# Fitting a nanobody to a DUF4183 domain-containing protein

How can a binder cover exposed leucines and isoleucines while satisfying the polar groups between them? This site on a DUF4183 domain-containing protein from Amphibacillus poses that problem across a surface made mostly of strands.

Target sequence: MNKHRIKGTQVYDWTKKKQCIKISVPIRSAALSIRAETYQYNAQSDGEKYTYTNADERTEYGNRGILDPKKMTLVNLYVNGVLQPTNTYAVKEGELRFQTDRPPIADAPIILHFIKLYLT

Starting nanobody: QVQLVESGGGLVQPGGSLRLSCAASGFTLYNAENYWVRQAPGKGPEWLSHMKLGSNDTKYTDSVKGRFTISRDNAKNTLYLQMNSLKPDDTAVYYCVAIDLLGGITVYWGQGTQVTVSS

This is the structural model for those sequences.
């Protein structure tokens, strides 16, 4: 009979010094631990443009810009709090481009959430 | 409560095929980010394939593109990895991983299943 043992792992978010990830422990043993790095690029829609860059970042929440999605475990886009389907936008380092018929509604928060998980 | 159980690993000759399964209970795979990860002896873990939450959008690392296929059966709440044209370098323990982002980051994963490609 196999058991899984996974301890909670400390997470370093560069906008916060420490964050814990809750890890659900299966009944089978596993010798893996997880560390995560996260970042949120924050911008606000002007109601008109479809392309957002590092210059559009609201720096009170961070200043790292739009990270390279190829270096991330997961990248999600939220507009006005709503998770966007992947076919409605494109991301590359330094650039977010909306691929919708209309731009985001004026004043809507635009958040790119970057997560990189390290398995050890 | 929450459980991911991998199966389908084993010994196979180079050029052969295997299909891995990952049965989930305690949560719905469709509502989480789903991944396959492998760890070869003496190497760090490698993220192989991703199925996006709430969709059938998929992504693959270069080393497995065209040979491996991720799929999900929502009715059975089961994730699959079809592995074709296997090479000795594919020898590893394979893990199913699910990431739930509701209320933070919660990572679920299974025990792993051994795949050995050897003549």
């Amino acid at each position: 009979m196999n058991k899984h043992r996974i301890k909670g792992t400390q997470v370093y978010d560069w906008t916060k010094k420490k964050q814990c990830i809750k890890i659900s422990v299966p009944i089978r043993s596993a010798a893996l631990s997880i560390r995560a790095e996260t970042y949120q690029y924050n911008a606000q829609s002007d109601g008109e443009k479809y392309t957002y860059t590092n210059a559009d970042e609201r720096t009170e929440y961070g200043n790292r810009g739009i990270l390279d999605p190829k270096k991330m475990t997961l990248v999600n886009l939220y507009v006005n709090g709503v998770l966007q389907p992947t076919n409605t936008y494109a991301v590359k380092e330094g650039e977010l481009r909306f691929q919708t018929d209309r731009p985001p509604i004026a004043d809507a928060p635009i958040i790119l959430h970057f997560i990189k998980l390290y398995l050890t | 409560q929450v459980q991911l159980v991998e199966s389908g690993g084993g010994l196979v000759q180079p050029g052969g095929s295997l299909r891995l399964s990952c049965a989930a209970s305690g949560f719905t795979l469709y509502n989480a980010e789903n991944y396959w990860v492998r760890q070869a002896p003496g190497k760090g873990p490698e993220w192989l394939s991703h199925m996006k939450l709430g969709s059938n959008d998929t992504k693959y690392t270069d080393s497995v593109k065209g040979r491996f296929t991720i799929s999900r059966d929502n009715a059975k709440n089961t994730l699959y990895l079809q592995m074709n044209s296997l090479k000795p370098d594919d020898t590893a323990v394979y893990y199913c991983v699910a990431i739930d982002l509701l209320g933070g980051i919660t990572v679920y994963w299974g025990q792993g299943t051994q795949v050995t490609v050897s003549s």

All structures and binding outcomes here come from computation, and none has been measured. Numbering runs sequentially along each chain, without an antibody scheme. Each step alters the nanobody's parent sequence, meaning the best design so far.

## 1. Position 33

What does E33->G do in CDR1?

Predicted affinity is much lower. E33 rests against target L74, whereas the glycine variant has no reliable pose. Lost packing or a looser backbone could be responsible.

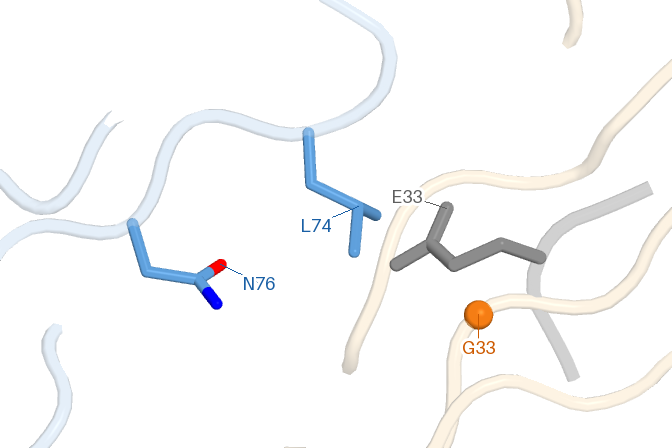
E33->G beside target L74 and N76, with the old side chain gray, the new orange and target residues blue. In every panel, a dashed line is a polar contact in that particular model; only those that persist from model to model count as bonds in the text.

## 2. Positions 52, 53, 57 and 108

How do K52->L, L53->I, D57->H and Y108->Q fare together?

The variant is predicted to bind far more weakly and cannot be placed confidently. In the parent sequence, K52 and D57 hydrogen-bond to target N76 and T86 respectively, while L53 touches target L83 and Y108 touches target S24. Losing polar bonds may matter, but no substitution is isolated.

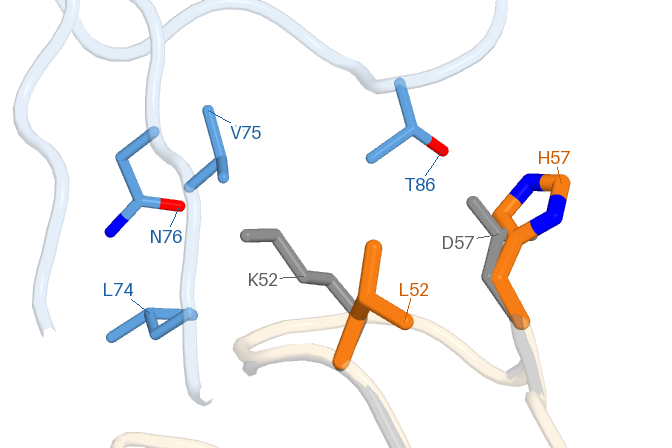
D57->H and K52->L overlaid on the parent pose, with target N76 and T86.

## 3. Position 53

What follows from L53->K in CDR2?

Predicted affinity is higher, and K53 joins the parent sequence. Leucine lies against target L83, while lysine finds no lasting partner. Elsewhere, binder W109 gains contact with target V25. Lysine may suit an exposed position, though the contacts do not clearly explain the gain.

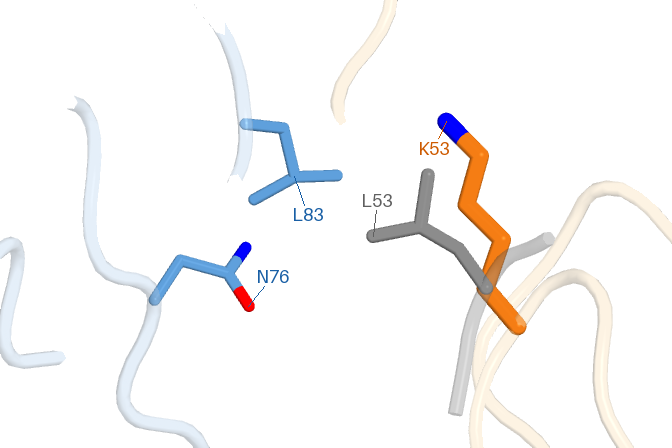
L53->K near target N76 and L83.

## 4. Position 105

What does I105->K do in CDR3?

Much weaker binding is predicted. I105 nestles against target I21 and I115 and shares a backbone hydrogen bond with target K22. The variant has no dependable pose, perhaps because charge suits these hydrophobic neighbours poorly.

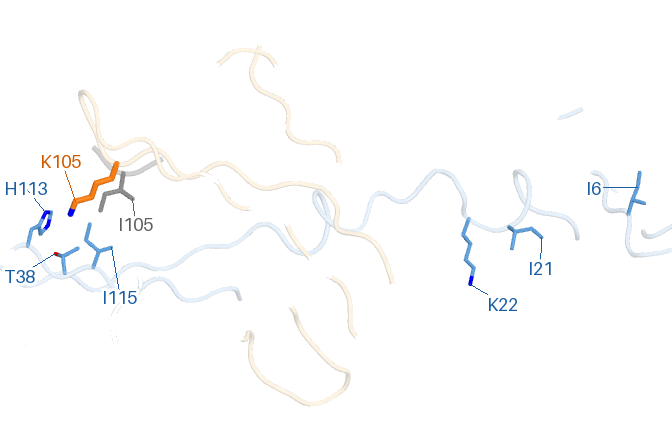
I105->K among target I21, K22 and I115.

## 5. Position 99

What comes of adding a ring with I99->F?

Predicted affinity is about the same, so I99 stays. Phenylalanine keeps the contact with target L117 and reaches target L74. However, binder I105 loses target I115, binder W109 loses target V25, and binder V107 loses its backbone bond to target S24. Gains and losses plausibly cancel.

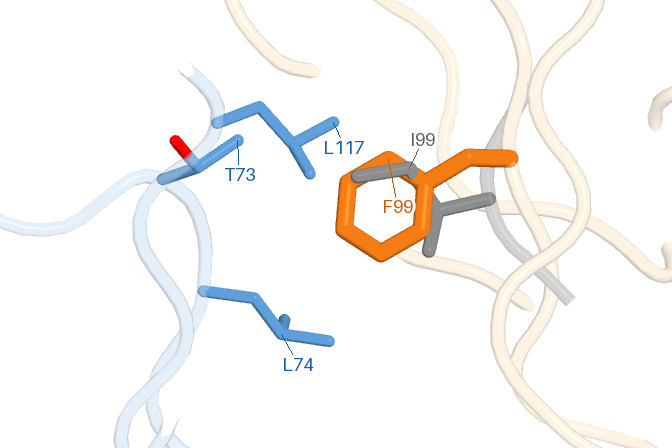
I99->F with target T73, L74 and L117.

## 6. Positions 33, 105 and 107

How does the combination of E33->L, I105->T and V107->T perform?

Predicted affinity falls sharply, with no convincing pose. E33 normally meets target L74, while I105 and V107 cover target I21, I23, I34, I115 and L117 between them. Threonine's hydroxyl may be costly to bury there, although L33 could also contribute.

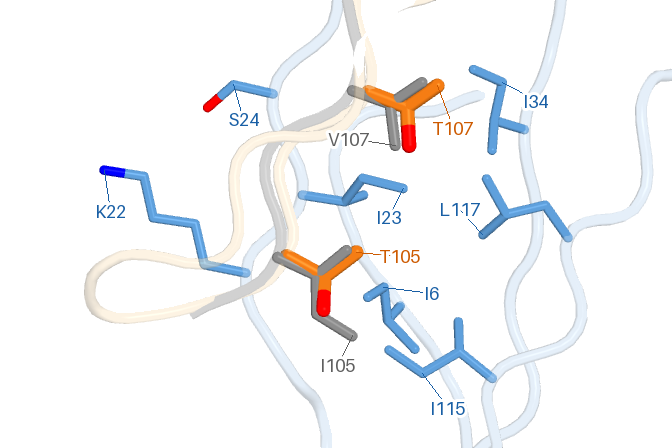
I105->T and V107->T overlaid on the parent pose, with target I23, I34, I115 and L117.

## 7. Position 105

What happens with I105->Y?

The nanobody is predicted to bind much more weakly. Isoleucine's fit against target I21 and I115 gives way to an uncertain placement, suggesting that the larger ring is hard to accommodate.

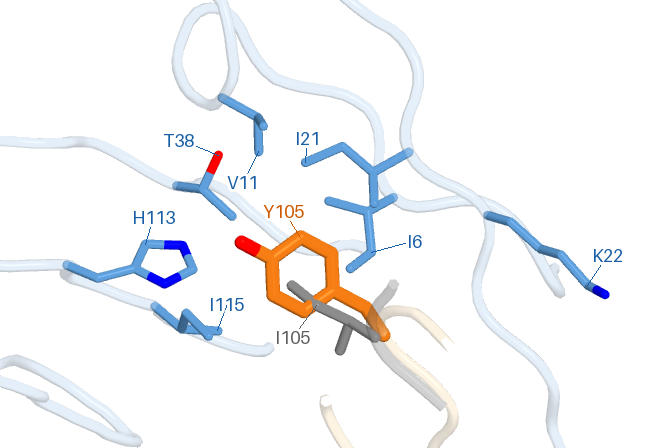
I105->Y overlaid on the parent pose, with target I21, T38 and I115.

## 8. Position 105

What does a negative charge, I105->E, bring?

Predicted affinity is far lower, and no reliable pose emerges. Since lysine also fares badly, the surface around target I21 and I115 seems to disfavor charge of either sign.

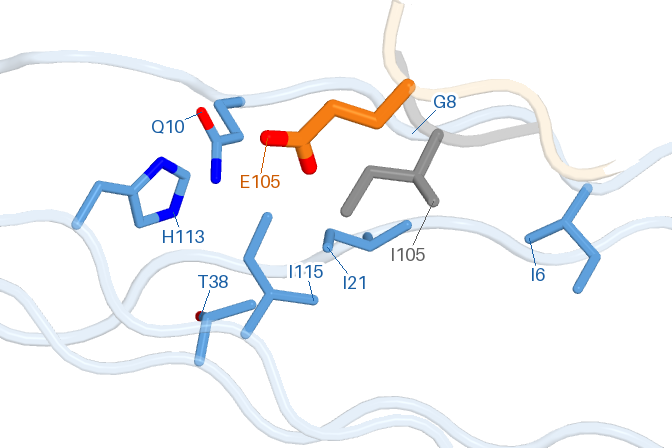
I105->E near target I21, H113 and I115.

## 9. Positions 52, 101, 105 and 107

What results from K52->F, L101->Y, I105->V and V107->E?

Modelled binding is much weaker, and the pose is uncertain. Phenylalanine cannot reproduce K52's bond to target N76, tyrosine adds bulk by target L74 and I115, and glutamate brings charge toward target I34 and L117. These changes obscure any effect of shortening binder I105.

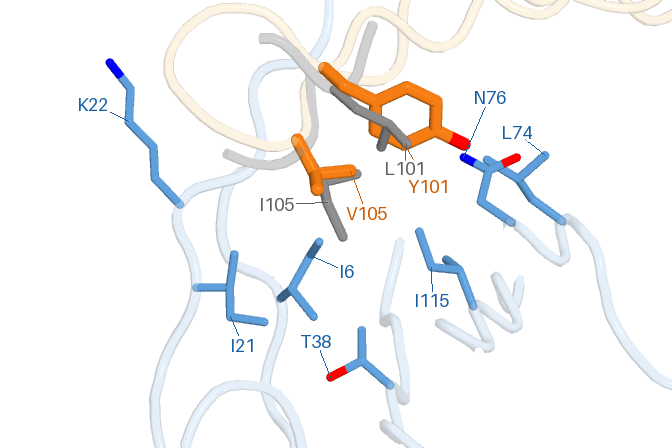
L101->Y and I105->V overlaid on the parent pose, with target I21, L74 and I115.

## 10. Positions 52, 57, 99 and 105

How do K52->L, D57->Q, I99->W and I105->L act together?

Predicted affinity drops steeply, leaving no trustworthy pose. The substitutions alter the hydrogen-bond partners of target N76 and T86 and reshape the side chains facing target I115 and L117. Lost bonds or crowding could explain the result.

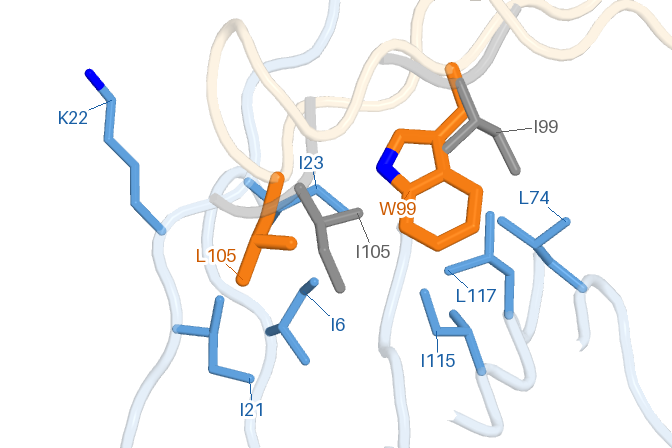
I105->L and I99->W overlaid on the parent pose, with target L74, I115 and L117.

## 11. Position 33

What does the amide substitution E33->Q do?

Far weaker binding is predicted, without a settled pose. Glutamine nearly matches glutamate in size, so the negative charge may matter. Packing against target L74 does not explain why.

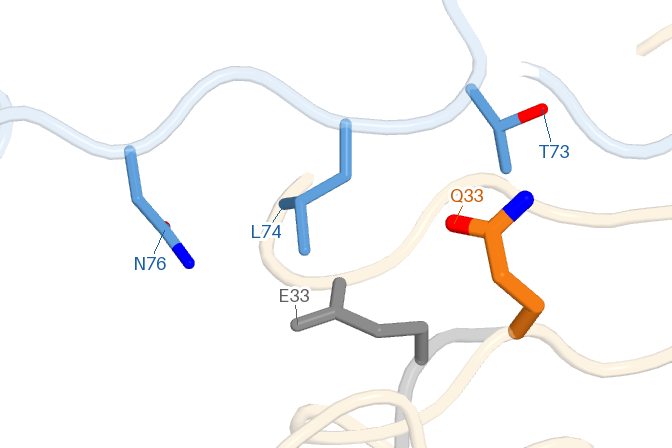
E33->Q beside target T73, L74 and N76.

## 12. Positions 52, 55 and 58

What follows from K52->R, S55->P and T58->N?

The variant is predicted to bind more tightly and becomes the parent sequence. Arginine keeps lysine's contacts with target N76 and T86 and adds a hydrogen bond to the backbone of target V75. Binder positions 55 and 58 make no persistent contact before or after.

As the pose shifts, binder N56 replaces D57 in bonding to target T86, binder I105 trades target I21 for T38, and binder L101 loosens from target L74. Arginine's extra hydrogen-bond donors may help, but their effect is not isolated.

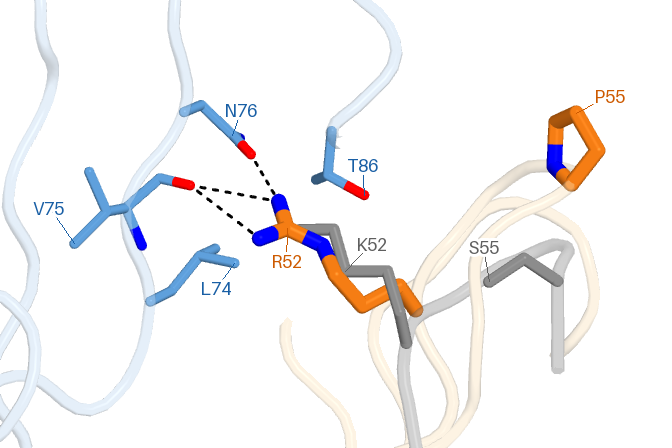
K52->R and S55->P with target V75, N76 and T86.

## 13. Positions 52, 56 and 101

How do R52->K, N56->S and L101->Y fare?

Predicted affinity is much lower, and placement is unreliable. The bonds from R52 to target V75 and from N56 to target T86 may be lost. Tyrosine might also crowd the spot where L101 only grazes target L74, N76, Y78 and I115.

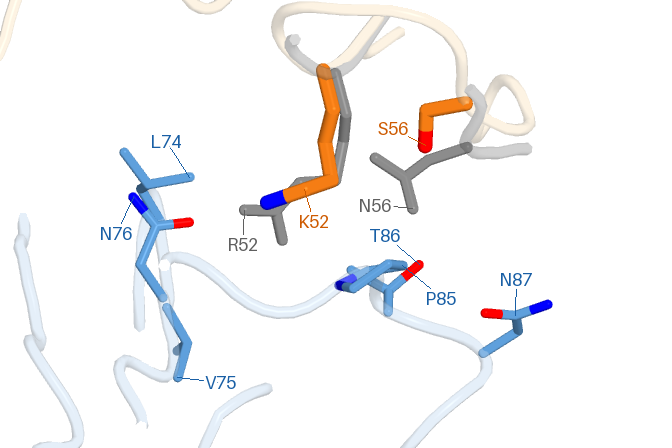
R52->K and N56->S overlaid on the parent pose, with target V75, N76 and T86.

## 14. Positions 56, 101 and 107

What comes of N56->R, L101->I and V107->S?

The design is predicted to bind more weakly. I101 gains firmer contact with target I115, but R56 loses asparagine's bonds to target T86. S107 merely brushes target I34, where valine covers target I34 and L117. The pose also moves, and binder Y35 loses its bond to target T73. Together, the losses appear to outweigh the new packing.

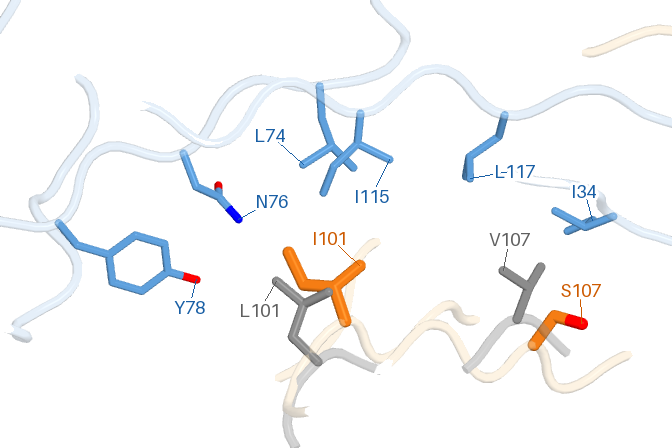
L101->I and V107->S with target I34, I115 and L117.

## 15. Position 105

What does I105->V do alone?

Predicted affinity rises, and V105 is carried forward. Like isoleucine, valine touches target T38 and I115. Being smaller, it may permit the accompanying shift, in which binder P45, V97 and I99 gain contact with target L32, I34 and I115 respectively. The same substitution appears in step 9, showing how little a combined result says about each part.

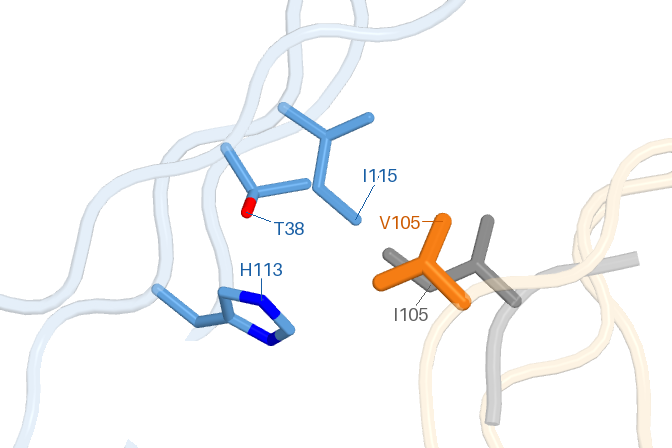
I105->V beside target T38, H113 and I115.

## 16. Positions 33, 54, 57 and 101

How do E33->D, G54->F, D57->I and L101->S perform together?

Tighter binding is predicted, and all four enter the parent sequence. D33 retains both the charge and the contact with target L74. F54 lies across target L83, Q84 and P85, where glycine has no stable contact. S101 replaces leucine's glancing contacts with a hydrogen bond to target N76.

I57 only skims target T86, and binder N56 loses a bond to that residue. The new ring and hydroxyl are plausible contributors, though neither is tested alone.

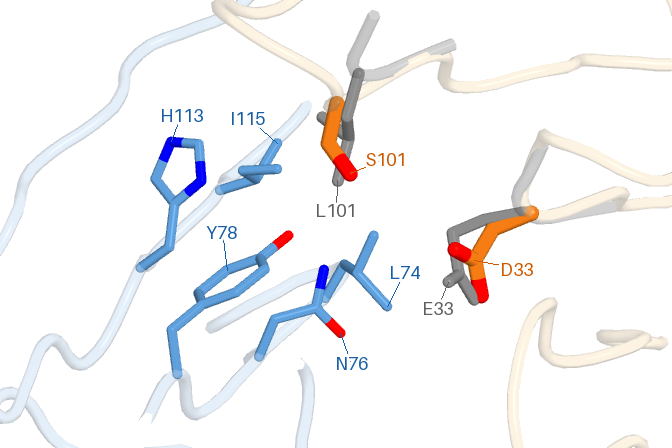
L101->S and E33->D with target L74, N76 and Y78.

## 17. Position 35

What does exchanging rings with Y35->H do?

Predicted affinity is far lower. Tyrosine leans on target T73 and hydrogen-bonds to its backbone, whereas histidine scarcely reaches it. Binder I99 also loses target I115. New contacts from binder P45 to target T120 and binder R52 to target L74 apparently cannot compensate.

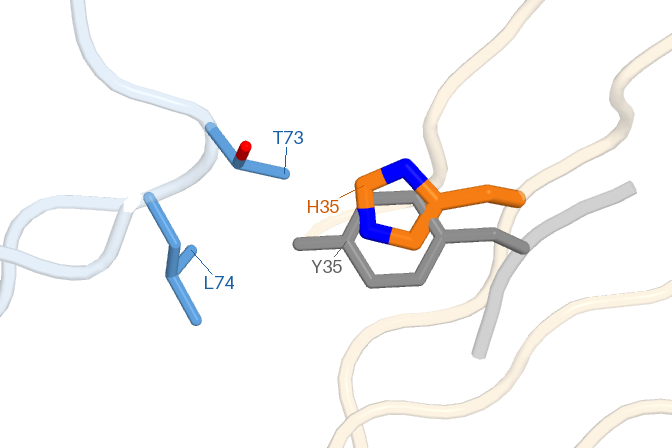
Y35->H beside target T73 and L74.

## What this target wants

The best design comes from step 16 and is predicted to bind far more tightly than the starting nanobody. It carries E33->D, K52->R, L53->K, G54->F, S55->P, D57->I, T58->N, L101->S and I105->V.

Final sequence: QVQLVESGGGLVQPGGSLRLSCAASGFTLYNADNYWVRQAPGKGPEWLSHMRKFPNINKYTDSVKGRFTISRDNAKNTLYLQMNSLKPDDTAVYYCVAIDSLGGVTVYWGQGTQVTVSS

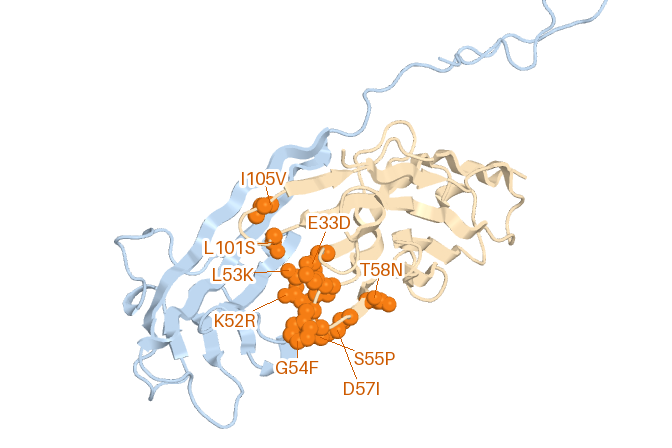
The final complex, with the target pale blue, the binder pale orange and side chains that differ from the start as orange spheres.

The predictions favor compact hydrophobic side chains in CDR3, where V97, I99, V105 and V107 cover the patch around target I34, I115 and L117. Binder position 99 also tolerates phenylalanine. Framework residues V37, P45, W47, Y95 and W109, never varied here, extend that cover toward target L32 and L119.

Around this core, the favored binder has tyrosine at 35 to reach the backbone of target T73, arginine at 52 for target V75 and N76, and serine at 101 for target N76. It keeps an acidic residue at 33 and lays F54 and P55 around target P85. Support for R52, F54, P55 and S101 comes only from combined substitutions.

The predictions argue against charge or a bulky ring at binder position 105, a neutral residue at 33, histidine at 35 and, less certainly, polar residues at 107.